Scientist: The target is arsenate reductase from Pedobacter miscanthi, or possibly one domain of it: MFQTLNSIIEIKKNMKVFGMTTCVRTQKALEWFRHHEVAFVFHDIRKWGLSEHQIRDWDCKVGYRQFLNTHIQTWKNLYPKERAMTEHKEFALSLMHQKLALIKRPVIESNEVLMFGFDEQRYTAQFLKEESHNLNPSI

The starting nanobody is: QVQLQESGGGLVQPGGSLRLSCAASGSVSSIINTGWYRQPPGKQREWVATINWRGETIYADSVKGRFAISRDNAKNTVYLQMNDLKPEDTAVYYCNAEGIYGESWGQGTQVTVSS

Computed backbone of the complex, before any changes:
Amino acid sequence: MFQTLNSIIEIKKNMKVFGMTTCVRTQKALEWFRHHEVAFVFHDIRKWGLSEHQIRDWDCKVGYRQFLNTHIQTWKNLYPKERAMTEHKEFALSLMHQKLALIKRPVIESNEVLMFGFDEQRYTAQFLKEESHNLNPSI
Amino acid sequence: QVQLQESGGGLVQPGGSLRLSCAASGSVSSIINTGWYRQPPGKQREWVATINWRGETIYADSVKGRFAISRDNAKNTVYLQMNDLKPEDTAVYYCNAEGIYGESWGQGTQVTVSS
Repeated sequence: MFQTLNSIIEIKKNMKVFGMTTCVRTQKALEWFRHHEVAFVFHDIRKWGLSEHQIRDWDCKVGYRQFLNTHIQTWKNLYPKERAMTEHKEFALSLMHQKLALIKRPVIESNEVLMFGFDEQRYTAQFLKEESHNLNPSI
Repeated sequence: QVQLQESGGGLVQPGGSLRLSCAASGSVSSIINTGWYRQPPGKQREWVATINWRGETIYADSVKGRFAISRDNAKNTVYLQMNDLKPEDTAVYYCNAEGIYGESWGQGTQVTVSS
């Protein structure tokens, strides 16, 4: 049975970051969270995989079109018929499970948050408050 | 690029203790997670314990209560204190670092628990 290291940790109060260390947007997010001392647990999806259950859970919350990445080479390398078939949810979810690169990265998940990709303005609004500036002093 | 060097392995009797060390060098500020893995004879490598960049720790069920992972930031060294050792703890132990820009492994250190 598939089981991830960070999923075993089950740090419920901490934010989870799913991504790949070869992905520039993942790197930028990790740098940003480290710099601002935002607590997180990192799950490298290339190393530990990602379950179909996790992908379906994200689909239930936001809809798979929010995290299917159609701007990368893996998408462009699909046959045109395969790309058209991603209009069908079950095909798209199965395809993303087979080809994890098709998932927009990083995925930022907590009890209150589910975001895809690196967006500094969204991160600032979500994790830093005007009255909370400097709550996490630089290390 | 992070380089890892394990030390502290050896031969110990059941019930004994060992402390493993993992000294990190290179781009150590990029490390997110440092962990210990082990490969028993003839078996696949398995996770043992992890300490993250904030000092939070987690353990595999098989070692909870017997092993403790810790870190000395001044020495860039992570330790695995192994107590109440059992024959099934016999393995090559590997240090692993997951960093922002990639992953690194040590060469391994042998732990043998035998009477």

Numbering each chain sequentially, how does the binder sit?

Colleague: In CDR1, the S29 and I31 backbones hydrogen-bond to target R34. Binder I32 and W53 lie against target R34 and F40. In CDR3, I100 and Y101 rest on the target helix bearing Q27 and E31, while N96, E98 and E103 engage target K47. Structures and outcomes here are all computed, with binding changes reflecting how a model rates each interface.

Scientist: What happens with the binder mutations I31A, Y101A and G102A?

Colleague: The predicted effect is strongly negative, with no reliable pose. Alanine cannot reproduce Y101's packing on target Q27 and E31 or its hydrogen bond to E31. That may matter, though the mutations aren't separated.

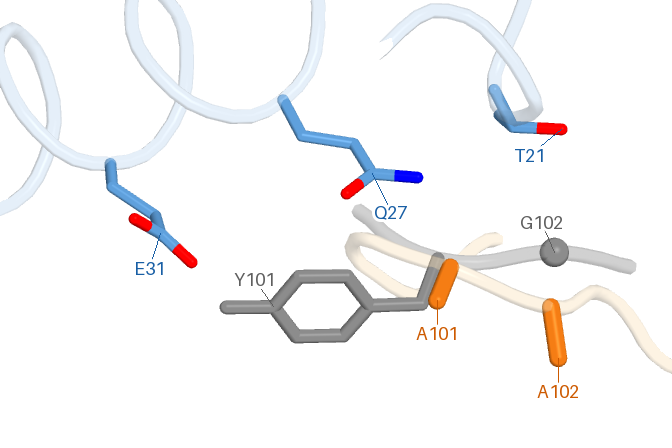
Y101A and G102A near target T21, Q27 and E31, with old side chains gray, new ones orange and target residues blue. In every panel, a dashed line is a polar contact in that particular model; only those that persist from model to model count as bonds in the text.

Scientist: And G99T with E103D, in CDR3?

Colleague: The mutant ranks about level with the parent sequence. Position 99 only grazes target T21 either way. The shorter D103 keeps the salt bridge to target K47, although binder N96 loses its hydrogen bond there.

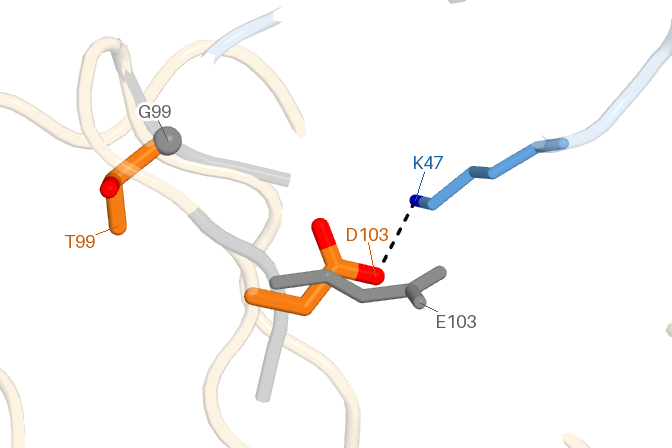
E103D and G99T, shown with target K47.

Scientist: How about I31L, Y101I and E103L?

Colleague: That comes out far behind in the prediction, and the model cannot place it confidently. Y101's hydroxyl and E103's charge both go, plausibly leaving target E31 and K47 facing unsuitable hydrocarbon.

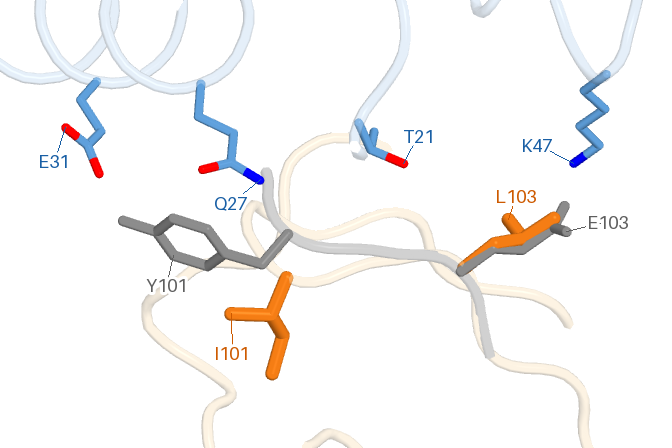
Y101I and E103L, laid onto the earlier pose, with target T21, Q27, E31 and K47.

Scientist: What about S30T, E98D and G99T?

Colleague: This mutant ranks better and becomes the parent sequence. Binder positions 30 and 99 still only brush target R34 and T21. D98 keeps the salt bridge to target K47, but stops packing against it and sits near the like-charged target D44. These contacts don't explain the gain.

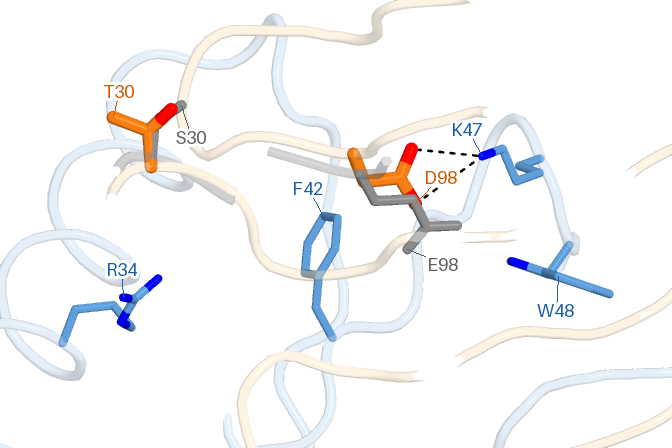
E98D and S30T, with target R34, F42, K47 and W48.

Scientist: Next, N52S and E56T in CDR2, with E103D?

Colleague: The combination is predicted to weaken binding. Binder position 56 trades a hydrogen bond to target N14 for packing on target V41. S52 skims target F40 and V41, and D103 still pairs with target K47. The cause is unclear.

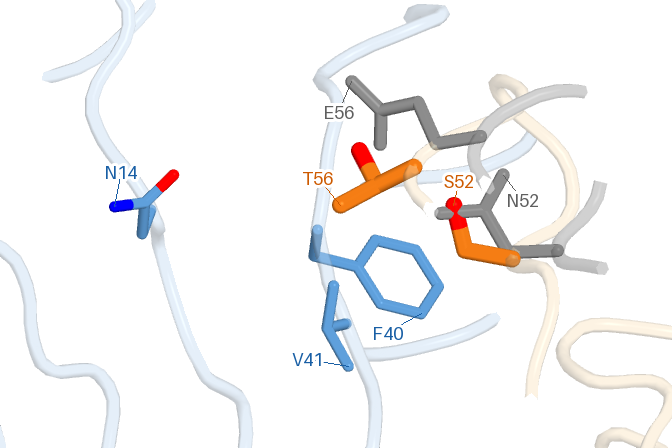
E56T and N52S, with target N14, F40 and V41.

Scientist: What do N33M, R54V and I100Y do?

Colleague: They are expected to reduce affinity sharply, and no dependable pose emerges. Binder N33 was barely touching target F42, R54 lay on target A39, and I100 fitted against target Q27, L30 and E31. Tyrosine may be too bulky for that helix face.

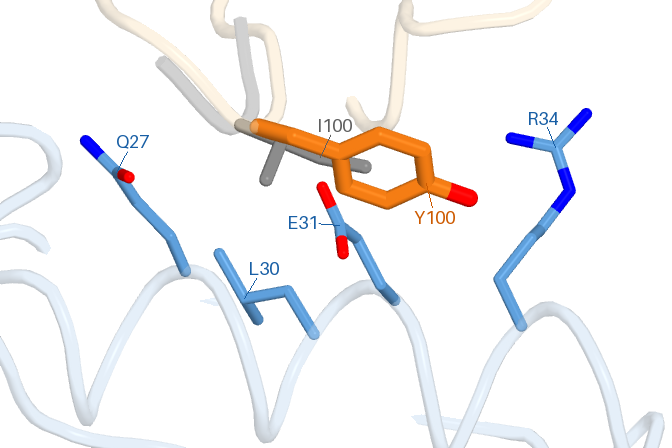
I100Y, with target Q27, L30, E31 and R34.

Scientist: And R54F with Y101R?

Colleague: It ranks far worse, with its placement uncertain. Phenylalanine puts a rigid ring where binder R54 met target A39. Arginine might in principle pair with target E31, but it lacks Y101's flat packing surface. Either mutation could be responsible.

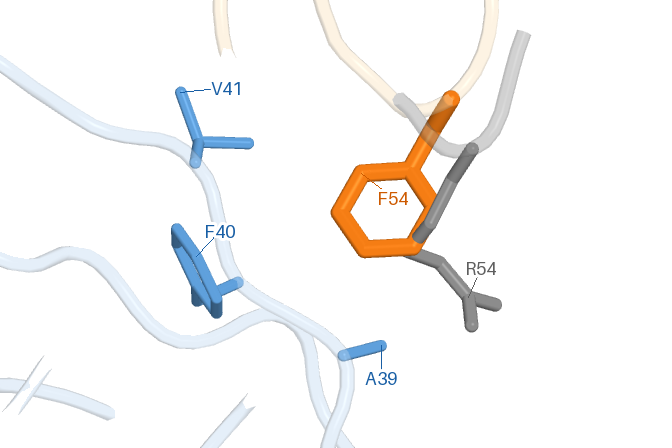
R54F, with target A39, F40 and V41.

Scientist: Suppose N52S and E56T come with I32V?

Colleague: That comes out ahead in the prediction, so all three join the parent sequence. The smaller V32 lets go of target L30 but stays on target F40 and F42, and T56 again settles on target V41. The same CDR2 pair fell behind alongside E103D, so the accompanying mutation matters, though the contacts don't show why.

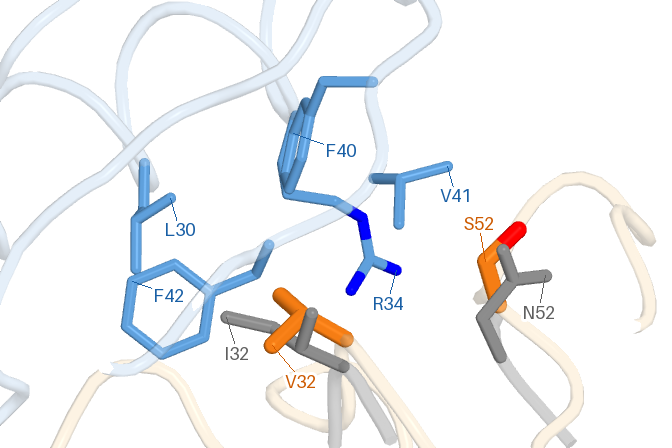
I32V and N52S, with target L30, R34, F40, V41 and F42.

Scientist: How do I58Y and I100T fare?

Colleague: They are predicted to weaken binding greatly. Y58 in CDR2 gains packing on target V41, but T100 loses target Q27, and neighbouring Y101 stops packing on Q27 and E31. Binder Y37 also loses a hydrogen bond to target K47. Despite fresh contacts from binder V32 and D98, the smaller, polar threonine seems to loosen CDR3's hold on the helix.

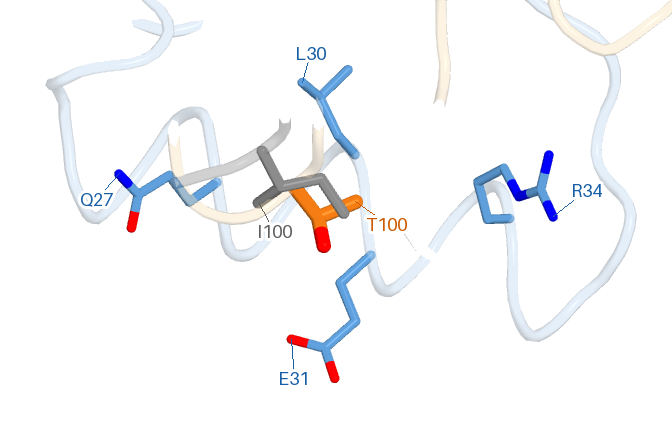
I100T, with target Q27, L30, E31 and R34.

Scientist: What about the reversions S52N, D98E and T99G?

Colleague: The mutant ranks much worse and has no trustworthy pose. Binder D98 was packing on target F42 and pairing with K47, while S52 and T99 made only glancing contact. All three restored residues were in the starting design, so their fit apparently depends on the surrounding sequence.

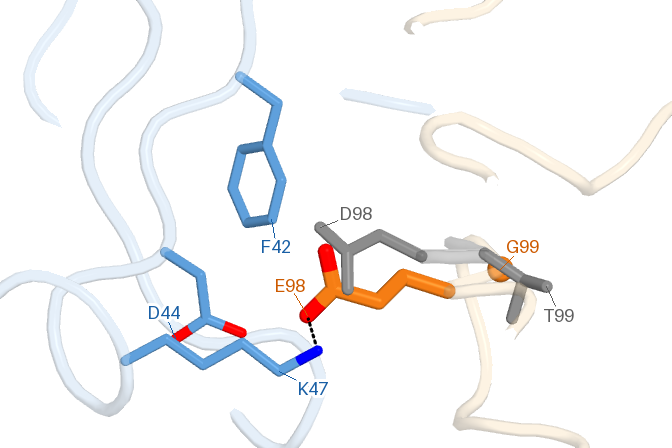
D98E and T99G, with target F42, D44 and K47.

Scientist: And V32I with I58W?

Colleague: The predicted effect is roughly neutral, and the parent sequence stays. Binder I32 regains target L30, and W58 packs on target V41, so extra contact isn't automatically a gain. A large ring seems tolerable at 58, which points toward I100T as the earlier problem.

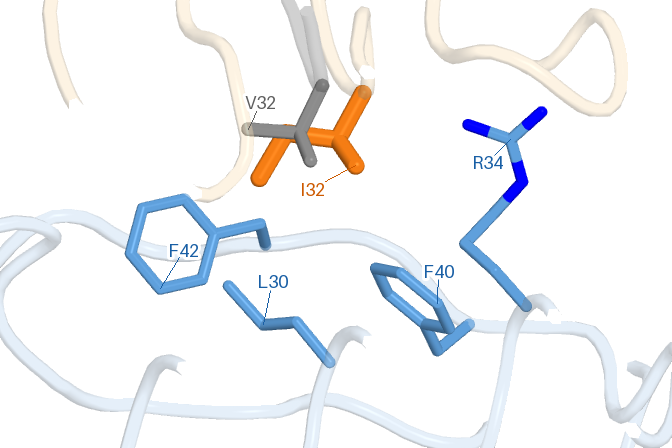
V32I, with target L30, R34, F40 and F42.

Scientist: What of R54A and T57L, in CDR2?

Colleague: The pair is expected to enhance affinity and is carried forward. A54 gives up arginine's hydrogen bond to the target E37 backbone but stays on target A39. L57, like the threonine, makes no stable contact. Binder W53 gains packing on A39 while losing a hydrogen bond to the target F40 backbone, and binder Y37 now packs on target K47. A small residue at 54 may let W53 settle, but L57 could contribute indirectly.

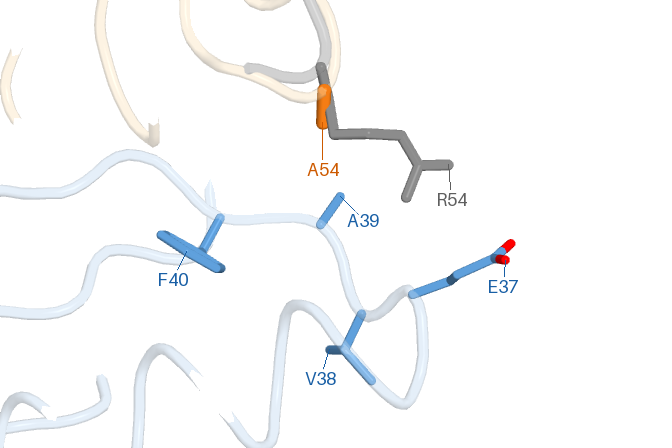
R54A, with target E37, V38, A39 and F40.

Scientist: Then S52F, W53F and G102S?

Colleague: That falls far behind in the prediction. F52 reaches target L5 and V41, but F53 keeps only target R34 and F40, losing tryptophan's reach across E37, V38 and A39. Binder N33 loses its hydrogen bond to the target F42 backbone, and T56 leaves V41. S102, like the glycine, hardly meets target T21. The rearranged bulk probably unseats CDR2.

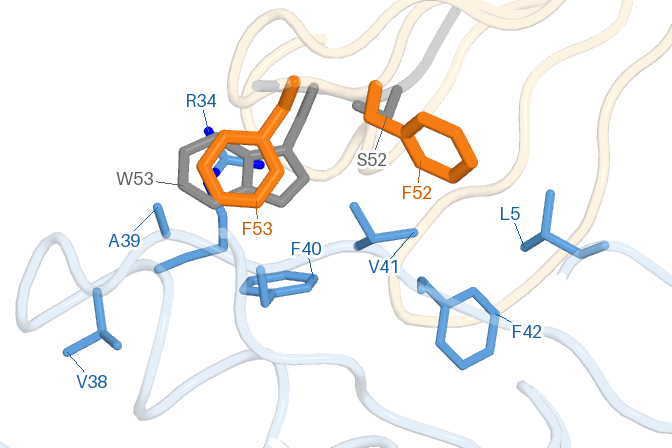
W53F and S52F, with target L5, R34, V38, A39, F40, V41 and F42.

Scientist: How about N96F, I100A and G102S?

Colleague: The predicted effect is heavily negative, leaving no credible pose. Phenylalanine cannot make N96's hydrogen bond to target K47, and alanine offers little of I100's surface to target Q27, L30 and E31. Both losses could contribute.

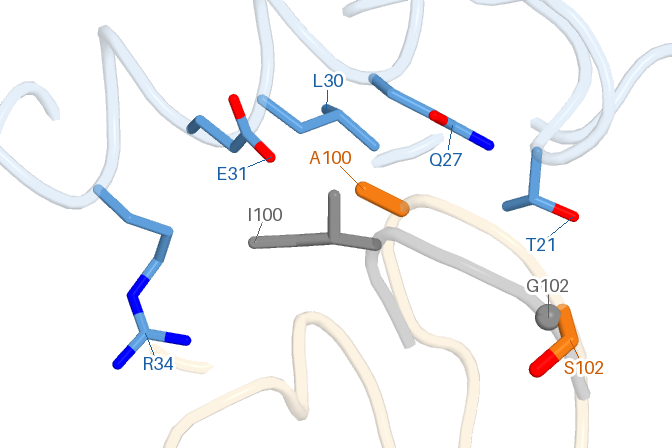
I100A and G102S, laid onto the earlier pose, with target T21, Q27, L30, E31 and R34.

Scientist: And W53S, Y101N and E103P?

Colleague: This ranks far worse, without a settled pose. It removes the binder's ring on the target loop around A39, its ring on target Q27 and E31, and a salt bridge to target K47. Proline may also distort CDR3.

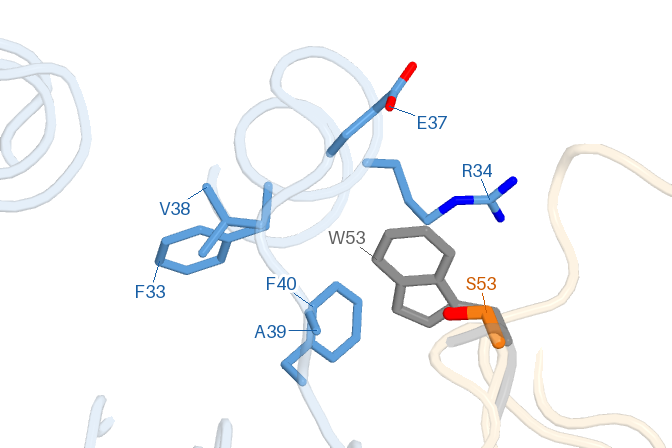
W53S, laid onto the earlier pose, with target F33, R34, E37, V38, A39 and F40.

Scientist: Which design is best overall?

Colleague: The one carrying S30T, I32V, N52S, R54A, E56T, T57L, E98D and G99T. It ranks far better than the start, with a confidently predicted interface: QVQLQESGGGLVQPGGSLRLSCAASGSVSTIVNTGWYRQPPGKQREWVATISWAGTLIYADSVKGRFAISRDNAKNTVYLQMNDLKPEDTAVYYCNADTIYGESWGQGTQVTVSS

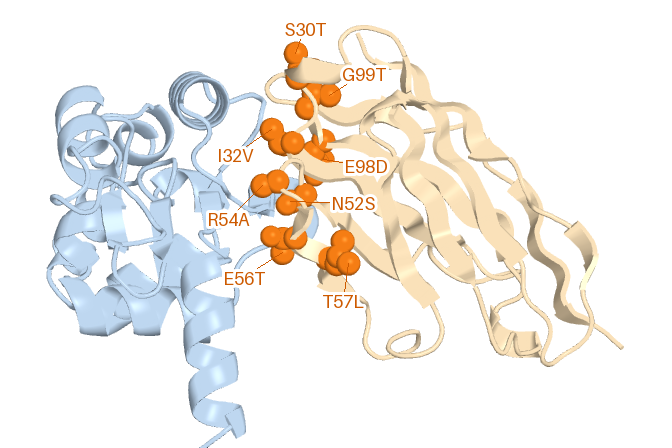
The final complex, with the target pale blue, the binder pale orange and side chains that differ from the start as orange spheres.

Scientist: So what does this target want from a binder?

Colleague: The predictions favor a broad aromatic, W53, over target R34 and the E37 to F40 loop, flanked by small S52 and A54. They favor valine or isoleucine at binder 32 against target F40 and F42, and threonine at 56 on target V41. The CDR1 backbone holds target R34, and binder N33 bonds to the target F42 backbone.

On the helix around target Q27, L30 and E31, they favor a branched hydrophobe, I100, beside Y101, which both packs and hydrogen-bonds. Target K47 is best surrounded by acids at binder 98 and 103 and hydrogen bonds from binder Y37 and N96, with framework W47 resting on target W48 nearby.

Avoid replacing binder W53, I100 or Y101, or putting nonpolar residues at 96 or 103. Every such mutant ranks far worse, although each carries other mutations too, so the individual contributions remain inferences.